Designing a minibinder against a Flavobacteriaceae Hpt domain

The binder covers a mostly helical surface of an Hpt domain-containing protein from Flavobacteriaceae, where aromatic and aliphatic side chains lie among histidines, asparagines and acidic residues.

Target sequence, possibly one domain of the full protein: MTEQPNLEYINQLSGDDMDFKQQFITILKEEFPLEKEVYYDHVENARLKQTADIVHKIKHKFNILGLHNSYEVAVRYEKELLEGRTHSETEFKSILKKVETYLDII

Starting binder, 77 residues: QDPEEEIRRLLAAPAEPFRKEVAAFKQRLAEAGGDPEPPPRLRRAFRLLIREHIEVFSDFIYDVRQRARERERRRRQ

Folding the sequences together gives this model.
């Protein structure tokens, strides 16, 4: 079964505090597009080390959204980038699209 | 032992200290001005707090899943 993004962890963190939940979601919606733009800029300019740095930051949002397998893809990709390889690039980009789509509808 | 259930149980434990920090931060904000919108510097500090918590928790989830895989691998040996 393909993993799906969800708010289970955010709900656990928030409990009954709906203002906190909304602030958390708002921060994700604001940060993720900026991080995605930085990622594509580094990829476009072949800055592999800087790409690894932004992948490191982005991957934490995958776990917060319940995408634990995707987090592990990002861990592999980060390591590849630091070693000068990009084998997981296409898979990572597909995860970015999945997250973008989900954040747009919540 | 189901690793997904273990992760859910362990997720609840780290959330309590984080919620307490957020509540304390909100109280300090209310005392400073009573403004429903936080000043930009306090909002930035809140973002950093969230980011730091996410990083710690992500590493924890990864460790739990790796230990579960290692236990399953040994069980099959």
């Amino acid at each position: 079964m393909t993993e799906q993004p969800n708010l289970e962890y955010i709900n656990q963190l928030s409990g009954d505090d709906m203002d906190f939940k909304q602030q958390f979601i708002t921060i994700l919606k604001e940060e993720f597009p900026l991080e995605k733009e930085v990622y594509y800029d580094h990829v476009e300019n072949a800055r592999l080390k800087q790409t690894a740095d932004i992948v490191h930051k982005i991957k934490h949002k995958f776990n917060i959204l319940g995408l634990h397998n995707s987090y592990e893809v990002a861990v592999r990709y980060e390591k590849e980038l630091l070693e000068g390889r990009t084998h997981s690039e296409t898979e990572f980009k597909s995860i970015l699209k999945k997250v973008e789509t989900y954040l747009d509808i919540i | 032992q189901d690793p997904e259930e273990e992760i859910r149980r362990l997720l609840a434990a780290p959330a309590e200290p984080f919620r307490k920090e957020v509540a304390a931060f909100k109280q300090r904000l209310a005392e400073a001005g009573g403004d429903p919108e936080p000043p930009p510097r306090l909002r930035r500090a809140f973002r950093l707090l969230i980011r730091e918590h996410i990083e710690v928790f992500s590493d924890f989830i990864y460790d739990v899943r790796q230990r579960a895989r290692e236990r399953e691998r040994r069980r099959r040996q």

The binder's first helix lies against target Tyr9, Leu13 and Phe20, while its second runs from target Ile27 past His60 to Glu72. All structures and outcomes here come from computation, and none has been measured in the laboratory. Every replacement is in the binder, and each variant is built on and compared with the incumbent, the best design so far.

Variant 1. Problem: What follows from changing phenylalanine 18 to alanine in the first helix? Solution: The variant is predicted to bind worse and is dropped. Phe18 rests against target Phe20. The alanine variant cannot be placed reliably, but its methyl group is probably too small to replace the ring.

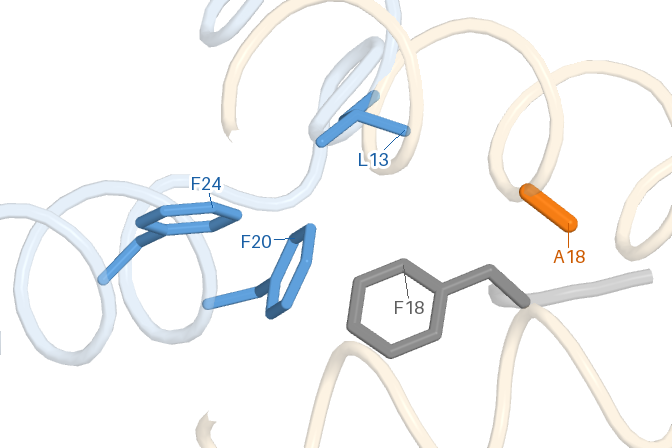
Phenylalanine 18 to alanine, overlaid on the incumbent's pose, with the old side chain gray, the new one orange, and target Leu13, Phe20 and Phe24 blue. These views use one predicted model apiece and draw its polar contacts as dashes; the text counts only contacts that most of the models share.

Variant 2. Problem: How does lysine 26 to tyrosine, further along that helix, fare? Solution: It comes out behind in the prediction, so lysine stays. Lys26 forms salt bridges with target Asp17 and Asp19. The new geometry is uncertain, but losing the positive charge is a plausible cause.

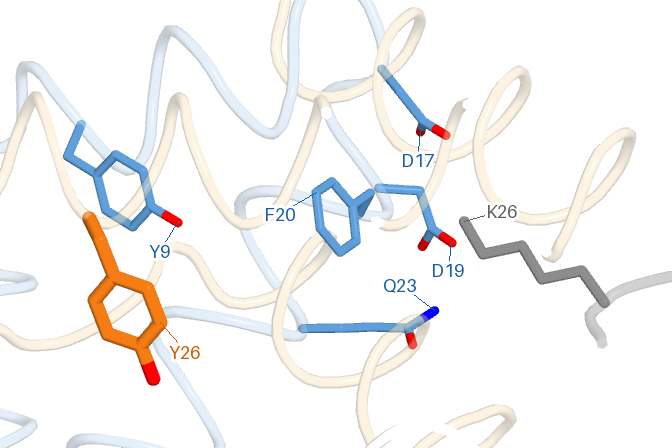
Lysine 26 to tyrosine, overlaid on the incumbent's pose, with target Asp17, Asp19 and Phe20.

Variant 3. Problem: What is the effect of glutamate 4 to leucine in the first helix with histidine 53 to phenylalanine in the second? Solution: The pair is predicted to be neutral and is not adopted. Glu4 grazes target His68, and Leu4 only brushes that residue and target Tyr9. Phe53 meets target Leu13 just as histidine does. Binder Tyr62 loses contact with target Glu72, but little else changes.

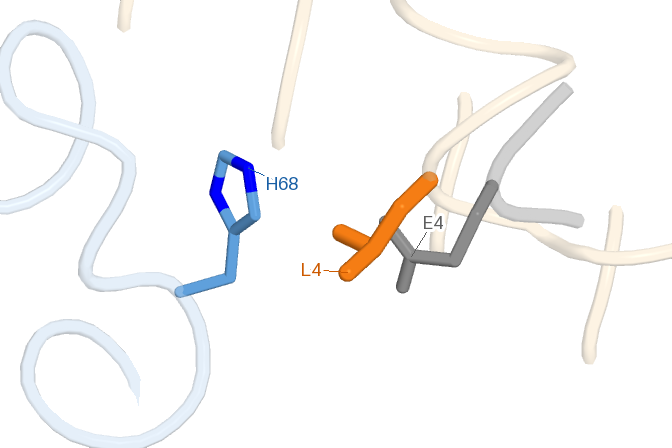
Glutamate 4 to leucine, with target His68.

Variant 4. Problem: What about glutamate 55 to tyrosine with phenylalanine 57 to asparagine, both in the second helix? Solution: Together they are predicted to destabilize the complex, and the incumbent stands. Glu55 lies against target His60, whereas Phe57 has no consistent partner. Without a dependable structure or separate tests, neither replacement can take the blame.

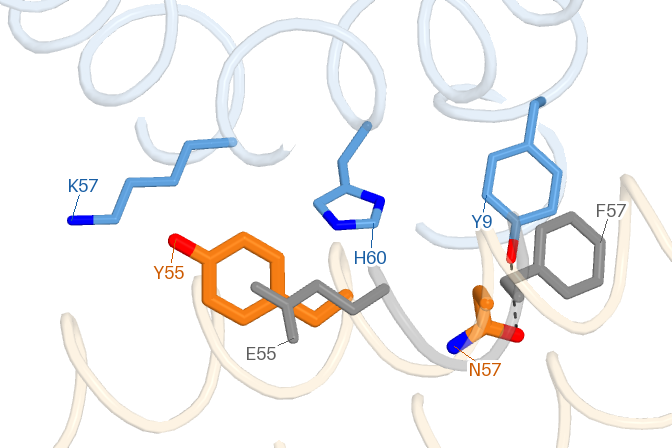
Glutamate 55 to tyrosine and phenylalanine 57 to asparagine, with target Tyr9, Lys57 and His60.

Variant 5. Problem: How does phenylalanine 18 to asparagine fare alongside phenylalanine 57 to leucine? Solution: This combination is predicted to be deleterious and is set aside. Its arrangement on the target is unresolved. Removing the ring that meets target Phe20 could suffice, as variant 1 suggests, although Leu57 may contribute.

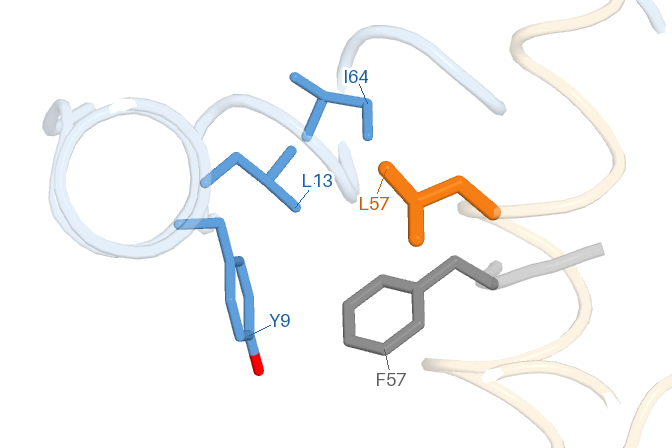
Phenylalanine 57 to leucine, with target Tyr9, Leu13 and Ile64.

Variant 6. Problem: In the second helix, what do arginine 43 to aspartate and serine 58 to glycine do? Solution: They are predicted to be tolerated, without displacing the incumbent. Neither residue at 43 steadily touches the target. Gly58 keeps the backbone hydrogen bond to target Asn63 but gives up serine's other bond to it and the contact with target His60. Binder Lys26 also loses its bridge to target Asp19. These contacts appear dispensable here.

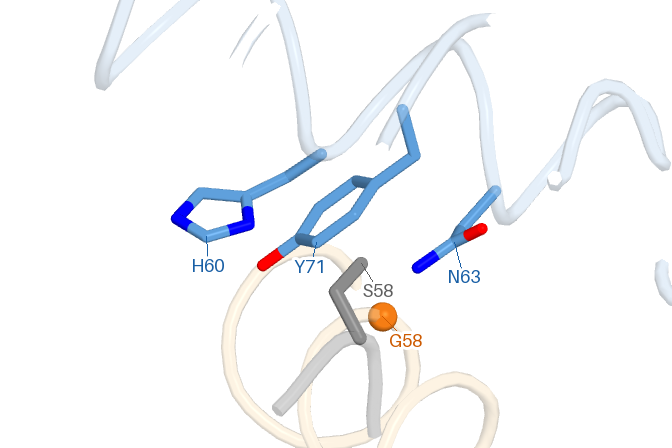
Serine 58 to glycine, with target His60, Asn63 and Tyr71.

Variant 7. Problem: What happens on changing lysine 26 to leucine? Solution: The replacement is predicted to be damaging and is discarded. No trustworthy structure emerges, but leucine, like tyrosine, cannot form salt bridges with target Asp17 and Asp19. Both results suggest that this acidic patch favors a positive partner.

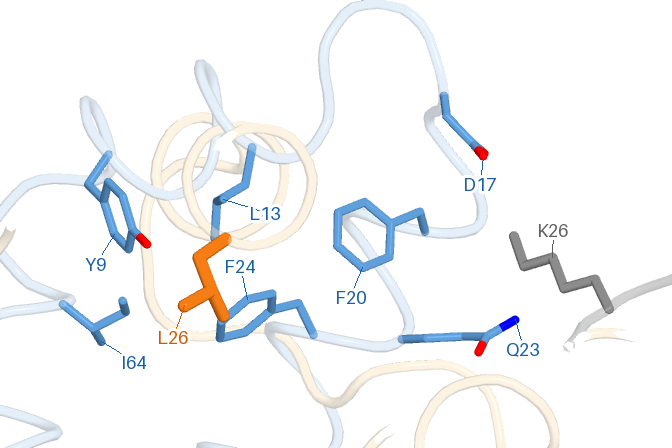
Lysine 26 to leucine, overlaid on the incumbent's pose, with target Asp17, Phe20 and Gln23.

Variant 8. Problem: How do phenylalanine 46 to lysine and phenylalanine 57 to tyrosine, in the second helix, compare with the incumbent? Solution: The incumbent comes out ahead in the prediction and remains. Phe46 covers target Gln23 and Ile27, while Phe57 makes no lasting contact. A charge may suit the hydrophobic target Ile27 poorly, but the variant's placement is uncertain and the two effects are entangled.

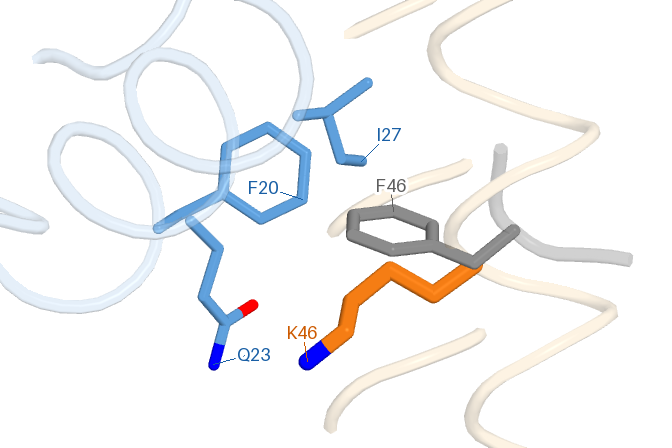
Phenylalanine 46 to lysine, with target Phe20, Gln23 and Ile27.

Variant 9. Problem: What does isoleucine 54 to tryptophan do in the second helix? Solution: It is predicted to destabilize the complex and is not kept. Ile54 nestles among target Phe24, His60 and Ile64. The much larger indole probably crowds this site, though no reliable model confirms a clash.

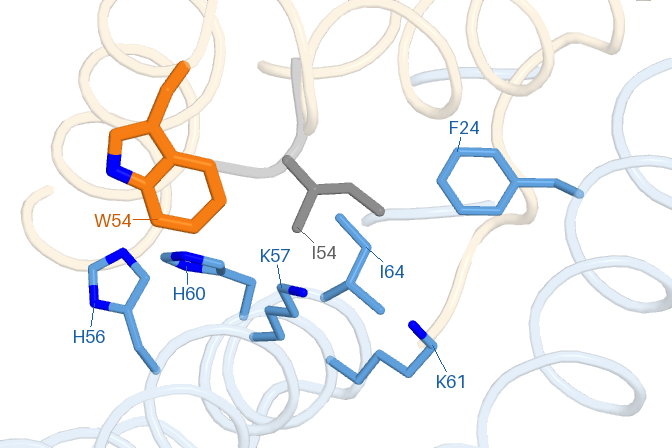
Isoleucine 54 to tryptophan, overlaid on the incumbent's pose, with target Phe24, His60 and Ile64.

Variant 10. Problem: What results from serine 58 to threonine with arginine 69 to valine, later in the same helix? Solution: Binding is predicted to be worse, so both are dropped. Ser58 touches target His60 and hydrogen-bonds to target Asn63, and Arg69 pairs with target Glu72. Valine cannot keep that salt bridge, and threonine's extra methyl may fit poorly. With the structure unsettled, either could be responsible.

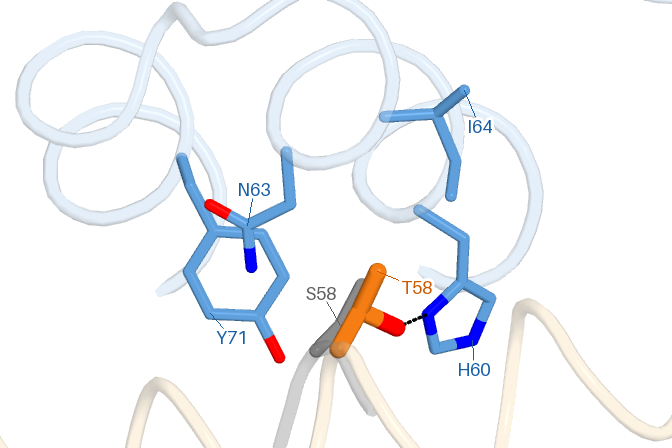
Serine 58 to threonine, with target His60, Asn63 and Tyr71.

Variant 11. Problem: How does isoleucine 54 to valine fare with phenylalanine 57 to tyrosine? Solution: The pair is predicted to be beneficial, and this variant becomes the incumbent. Val54 retains target His60 and Ile64 while trading target Phe24 for Tyr9. Binder Tyr57 and His53 now also reach that tyrosine, and binder Leu11 gains target Gln12. Binder Lys26 and Arg51 lose bridges to target Asp19 and Glu31 respectively, and binder Ser58 no longer leans on target His60. Closer packing around target Tyr9 may outweigh these losses, but neither replacement can be credited alone.

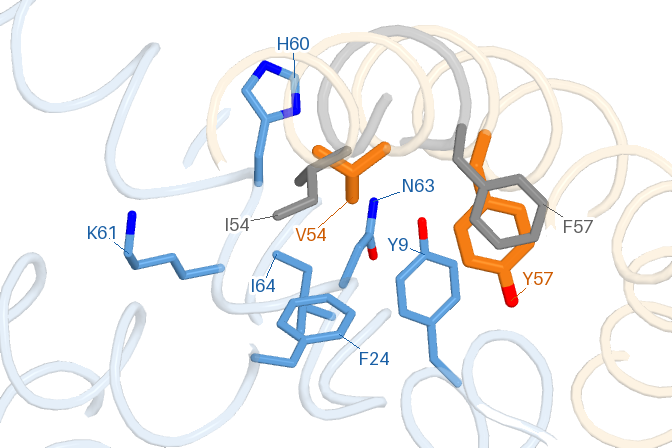
Isoleucine 54 to valine and phenylalanine 57 to tyrosine, with target Tyr9, Phe24, His60 and Ile64.

Variant 12. Problem: What is the effect of isoleucine 50 to proline with valine 54 to arginine, in the second helix? Solution: The variant comes out far behind in the prediction and is rejected. Ile50 touches target Phe24, and Val54 meets target Tyr9, His60 and Ile64. Proline may disrupt the helix and arginine may force a bulky charge into a largely hydrophobic site, though there is no credible structure to check.

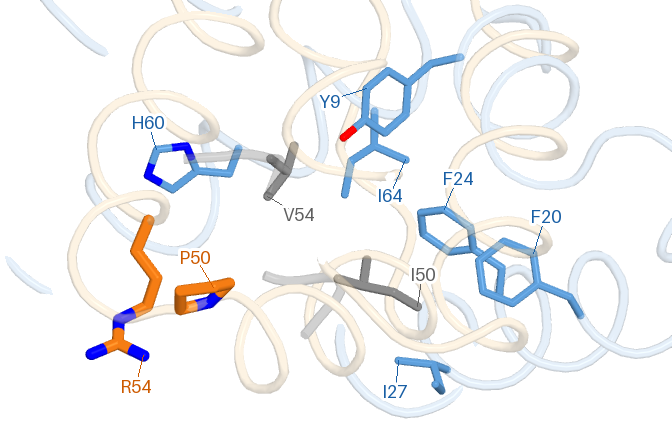
Isoleucine 50 to proline and valine 54 to arginine, overlaid on the incumbent's pose, with target Tyr9, Phe24, His60 and Ile64.

Variant 13. Problem: What follows from tyrosine 62 to glutamine in the second helix? Solution: It is predicted to be deleterious, and tyrosine stays. Tyr62 spreads across target Tyr71, Glu72 and Val75. Glutamine's position is unclear, but a flexible polar chain probably cannot match the ring's broad surface.

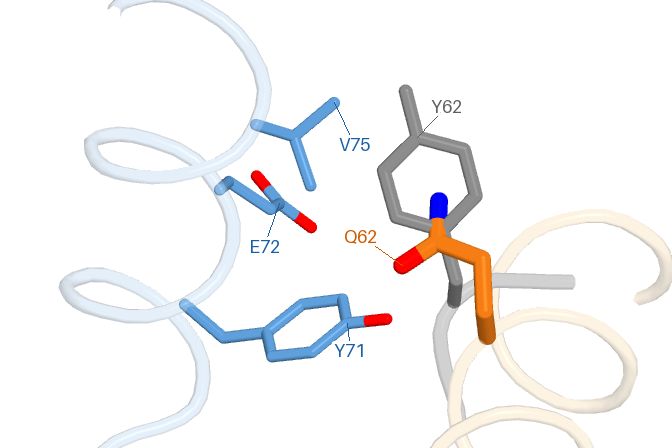
Tyrosine 62 to glutamine, with target Tyr71, Glu72 and Val75.

Variant 14. Problem: What happens on changing phenylalanine 46 to isoleucine? Solution: The replacement is predicted to stabilize the complex and is carried forward. Ile46 touches target Phe20, Gln23 and Ile27, as the incumbent's ring does. Binder Arg43 now rests on target Ile27, and binder Val54 gains a backbone hydrogen bond to target Tyr9. The smaller hydrophobic side chain may let the helix settle more snugly.

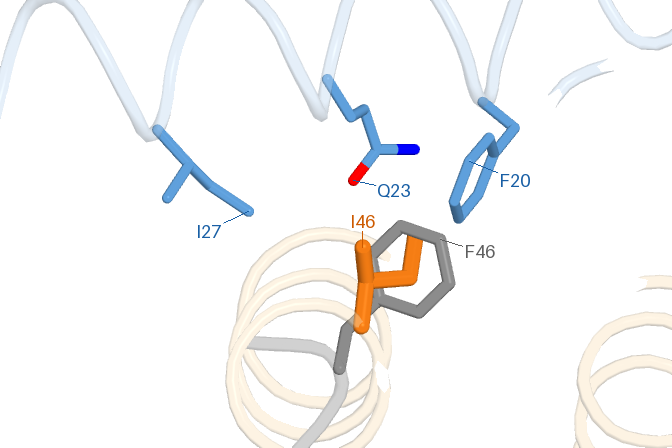
Phenylalanine 46 to isoleucine, with target Phe20, Gln23 and Ile27.

Variant 15. Problem: How do arginine 19 to isoleucine in the first helix and glutamate 55 to arginine in the second fare? Solution: They are predicted to be severely damaging, and neither is kept. Arg19 hydrogen-bonds to the backbone of target Gln12 and lies along target Leu13, while Glu55 touches target His60. Isoleucine's side chain cannot make that bond, and Arg55 reverses a charge. Either may matter, and the complex cannot be modelled with confidence.

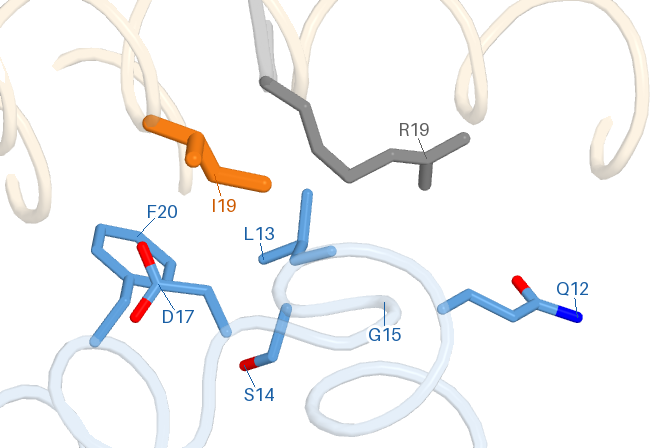
Arginine 19 to isoleucine, with target Gln12, Leu13 and Ser14.

Variant 16. Problem: What does phenylalanine 18 to leucine do? Solution: This variant is predicted to bind worse, so the ring stays. Phe18 spans target Leu13 and Phe20, whereas leucine reaches only the former. The bond from binder Val54 to target Tyr9 also disappears. Taken with the alanine result, this suggests that hydrophobicity is insufficient without the ring's reach.

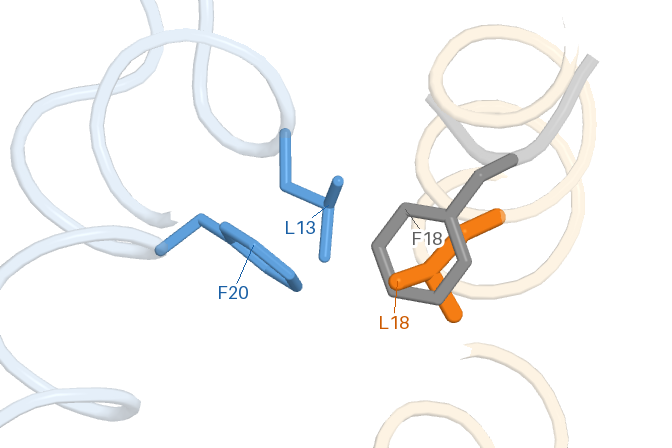
Phenylalanine 18 to leucine, with target Leu13 and Phe20.

Variant 17. Problem: What results from proline 14 to phenylalanine in the first helix? Solution: It comes out far ahead in the prediction, giving a new incumbent. Neither residue consistently touches the target, so contacts do not explain the gain. One untested possibility is that replacing proline improves the helix carrying binder Ala15, Phe18 and Arg19.

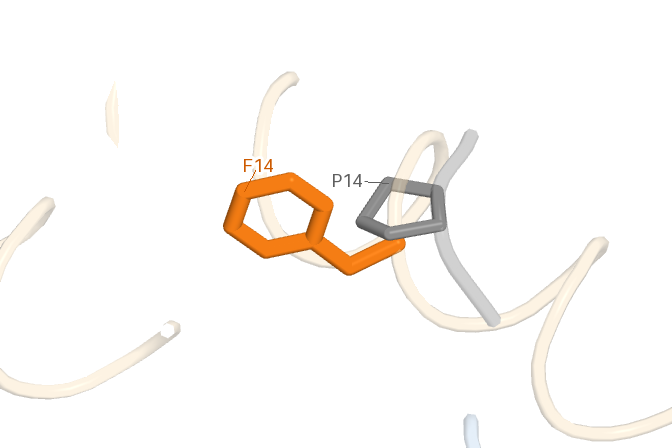
Proline 14 to phenylalanine, with no target residue near enough to draw.

Variant 18. Problem: How does arginine 9 to glutamine, also in the first helix, fare? Solution: It is predicted to be neutral, and the incumbent is retained. Neither side chain steadily engages the target, so this charge probably matters little to the interface.

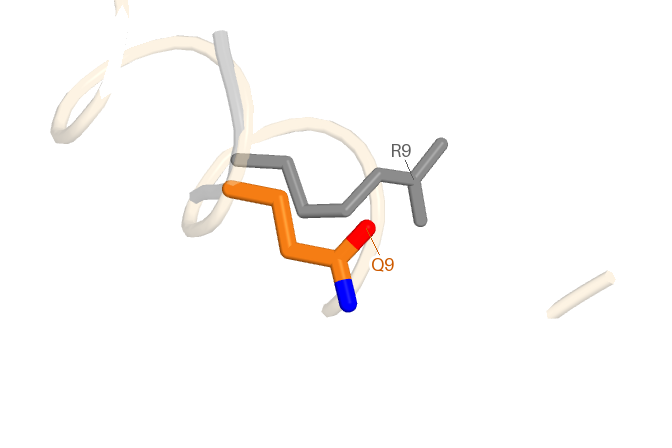
Arginine 9 to glutamine, with no target residue close enough to show.

Variant 19. Problem: What is the effect of alanine 68 to isoleucine, late in the second helix? Solution: It is predicted to destabilize the complex and is left out. Neither residue has a regular target partner. Binder Tyr57 gains target Asn63, but binder Val54 loses its packing and hydrogen bond with target Tyr9, and binder Tyr62 loses target Val75. The added bulk may act indirectly by shifting the helix.

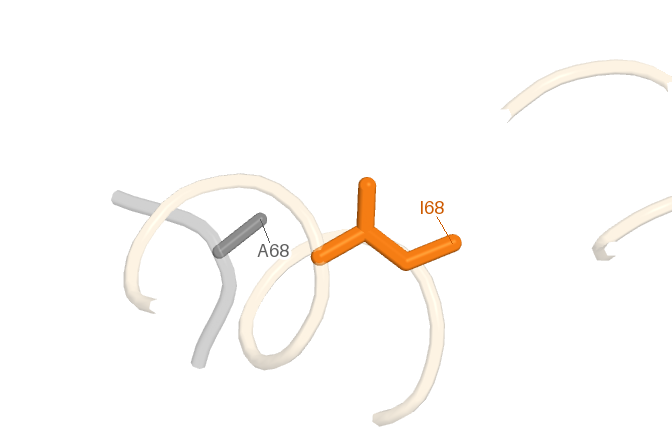
Alanine 68 to isoleucine, with no target residue near enough to appear.

The best design overall is variant 17, predicted to bind far better than the start. It carries proline 14 to phenylalanine, phenylalanine 46 to isoleucine, isoleucine 54 to valine and phenylalanine 57 to tyrosine.

Final sequence: QDPEEEIRRLLAAFAEPFRKEVAAFKQRLAEAGGDPEPPPRLRRAIRLLIREHVEVYSDFIYDVRQRARERERRRRQ

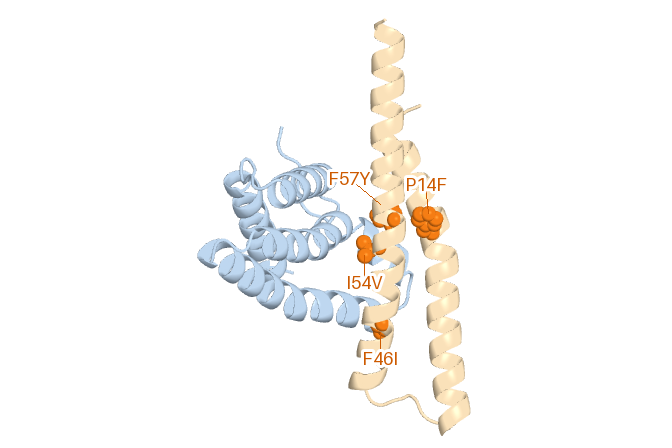
The final complex, with the target pale blue, the binder pale orange and the side chains that differ from the start as orange spheres.

Against this target, the predictions favor a hydrophobic center with carefully sized side chains. Aromatic rings suit binder position 18, against target Leu13 and Phe20, and position 62, against target Tyr71 and Val75. Compact branched residues suit binder positions 46, 50 and 54, over target Phe20, Phe24, Ile27 and Ile64, and binder Val54 and Tyr57 are favored as a pair around target Tyr9. Phenylalanine is strongly preferred to proline at binder position 14, despite having no steady target contact.

Around that center, the predictions favor a positive residue at binder position 26, facing target Asp17. They also support keeping binder Arg19 at the backbone of target Gln12, Glu55 beside target His60 and Arg69 opposite target Glu72, although this evidence comes only from paired replacements. In the binder, they argue against shrinking Phe18 or Tyr62, neutralizing Lys26, adding bulk at 54 or 68, and combining proline at 50 with arginine at 54.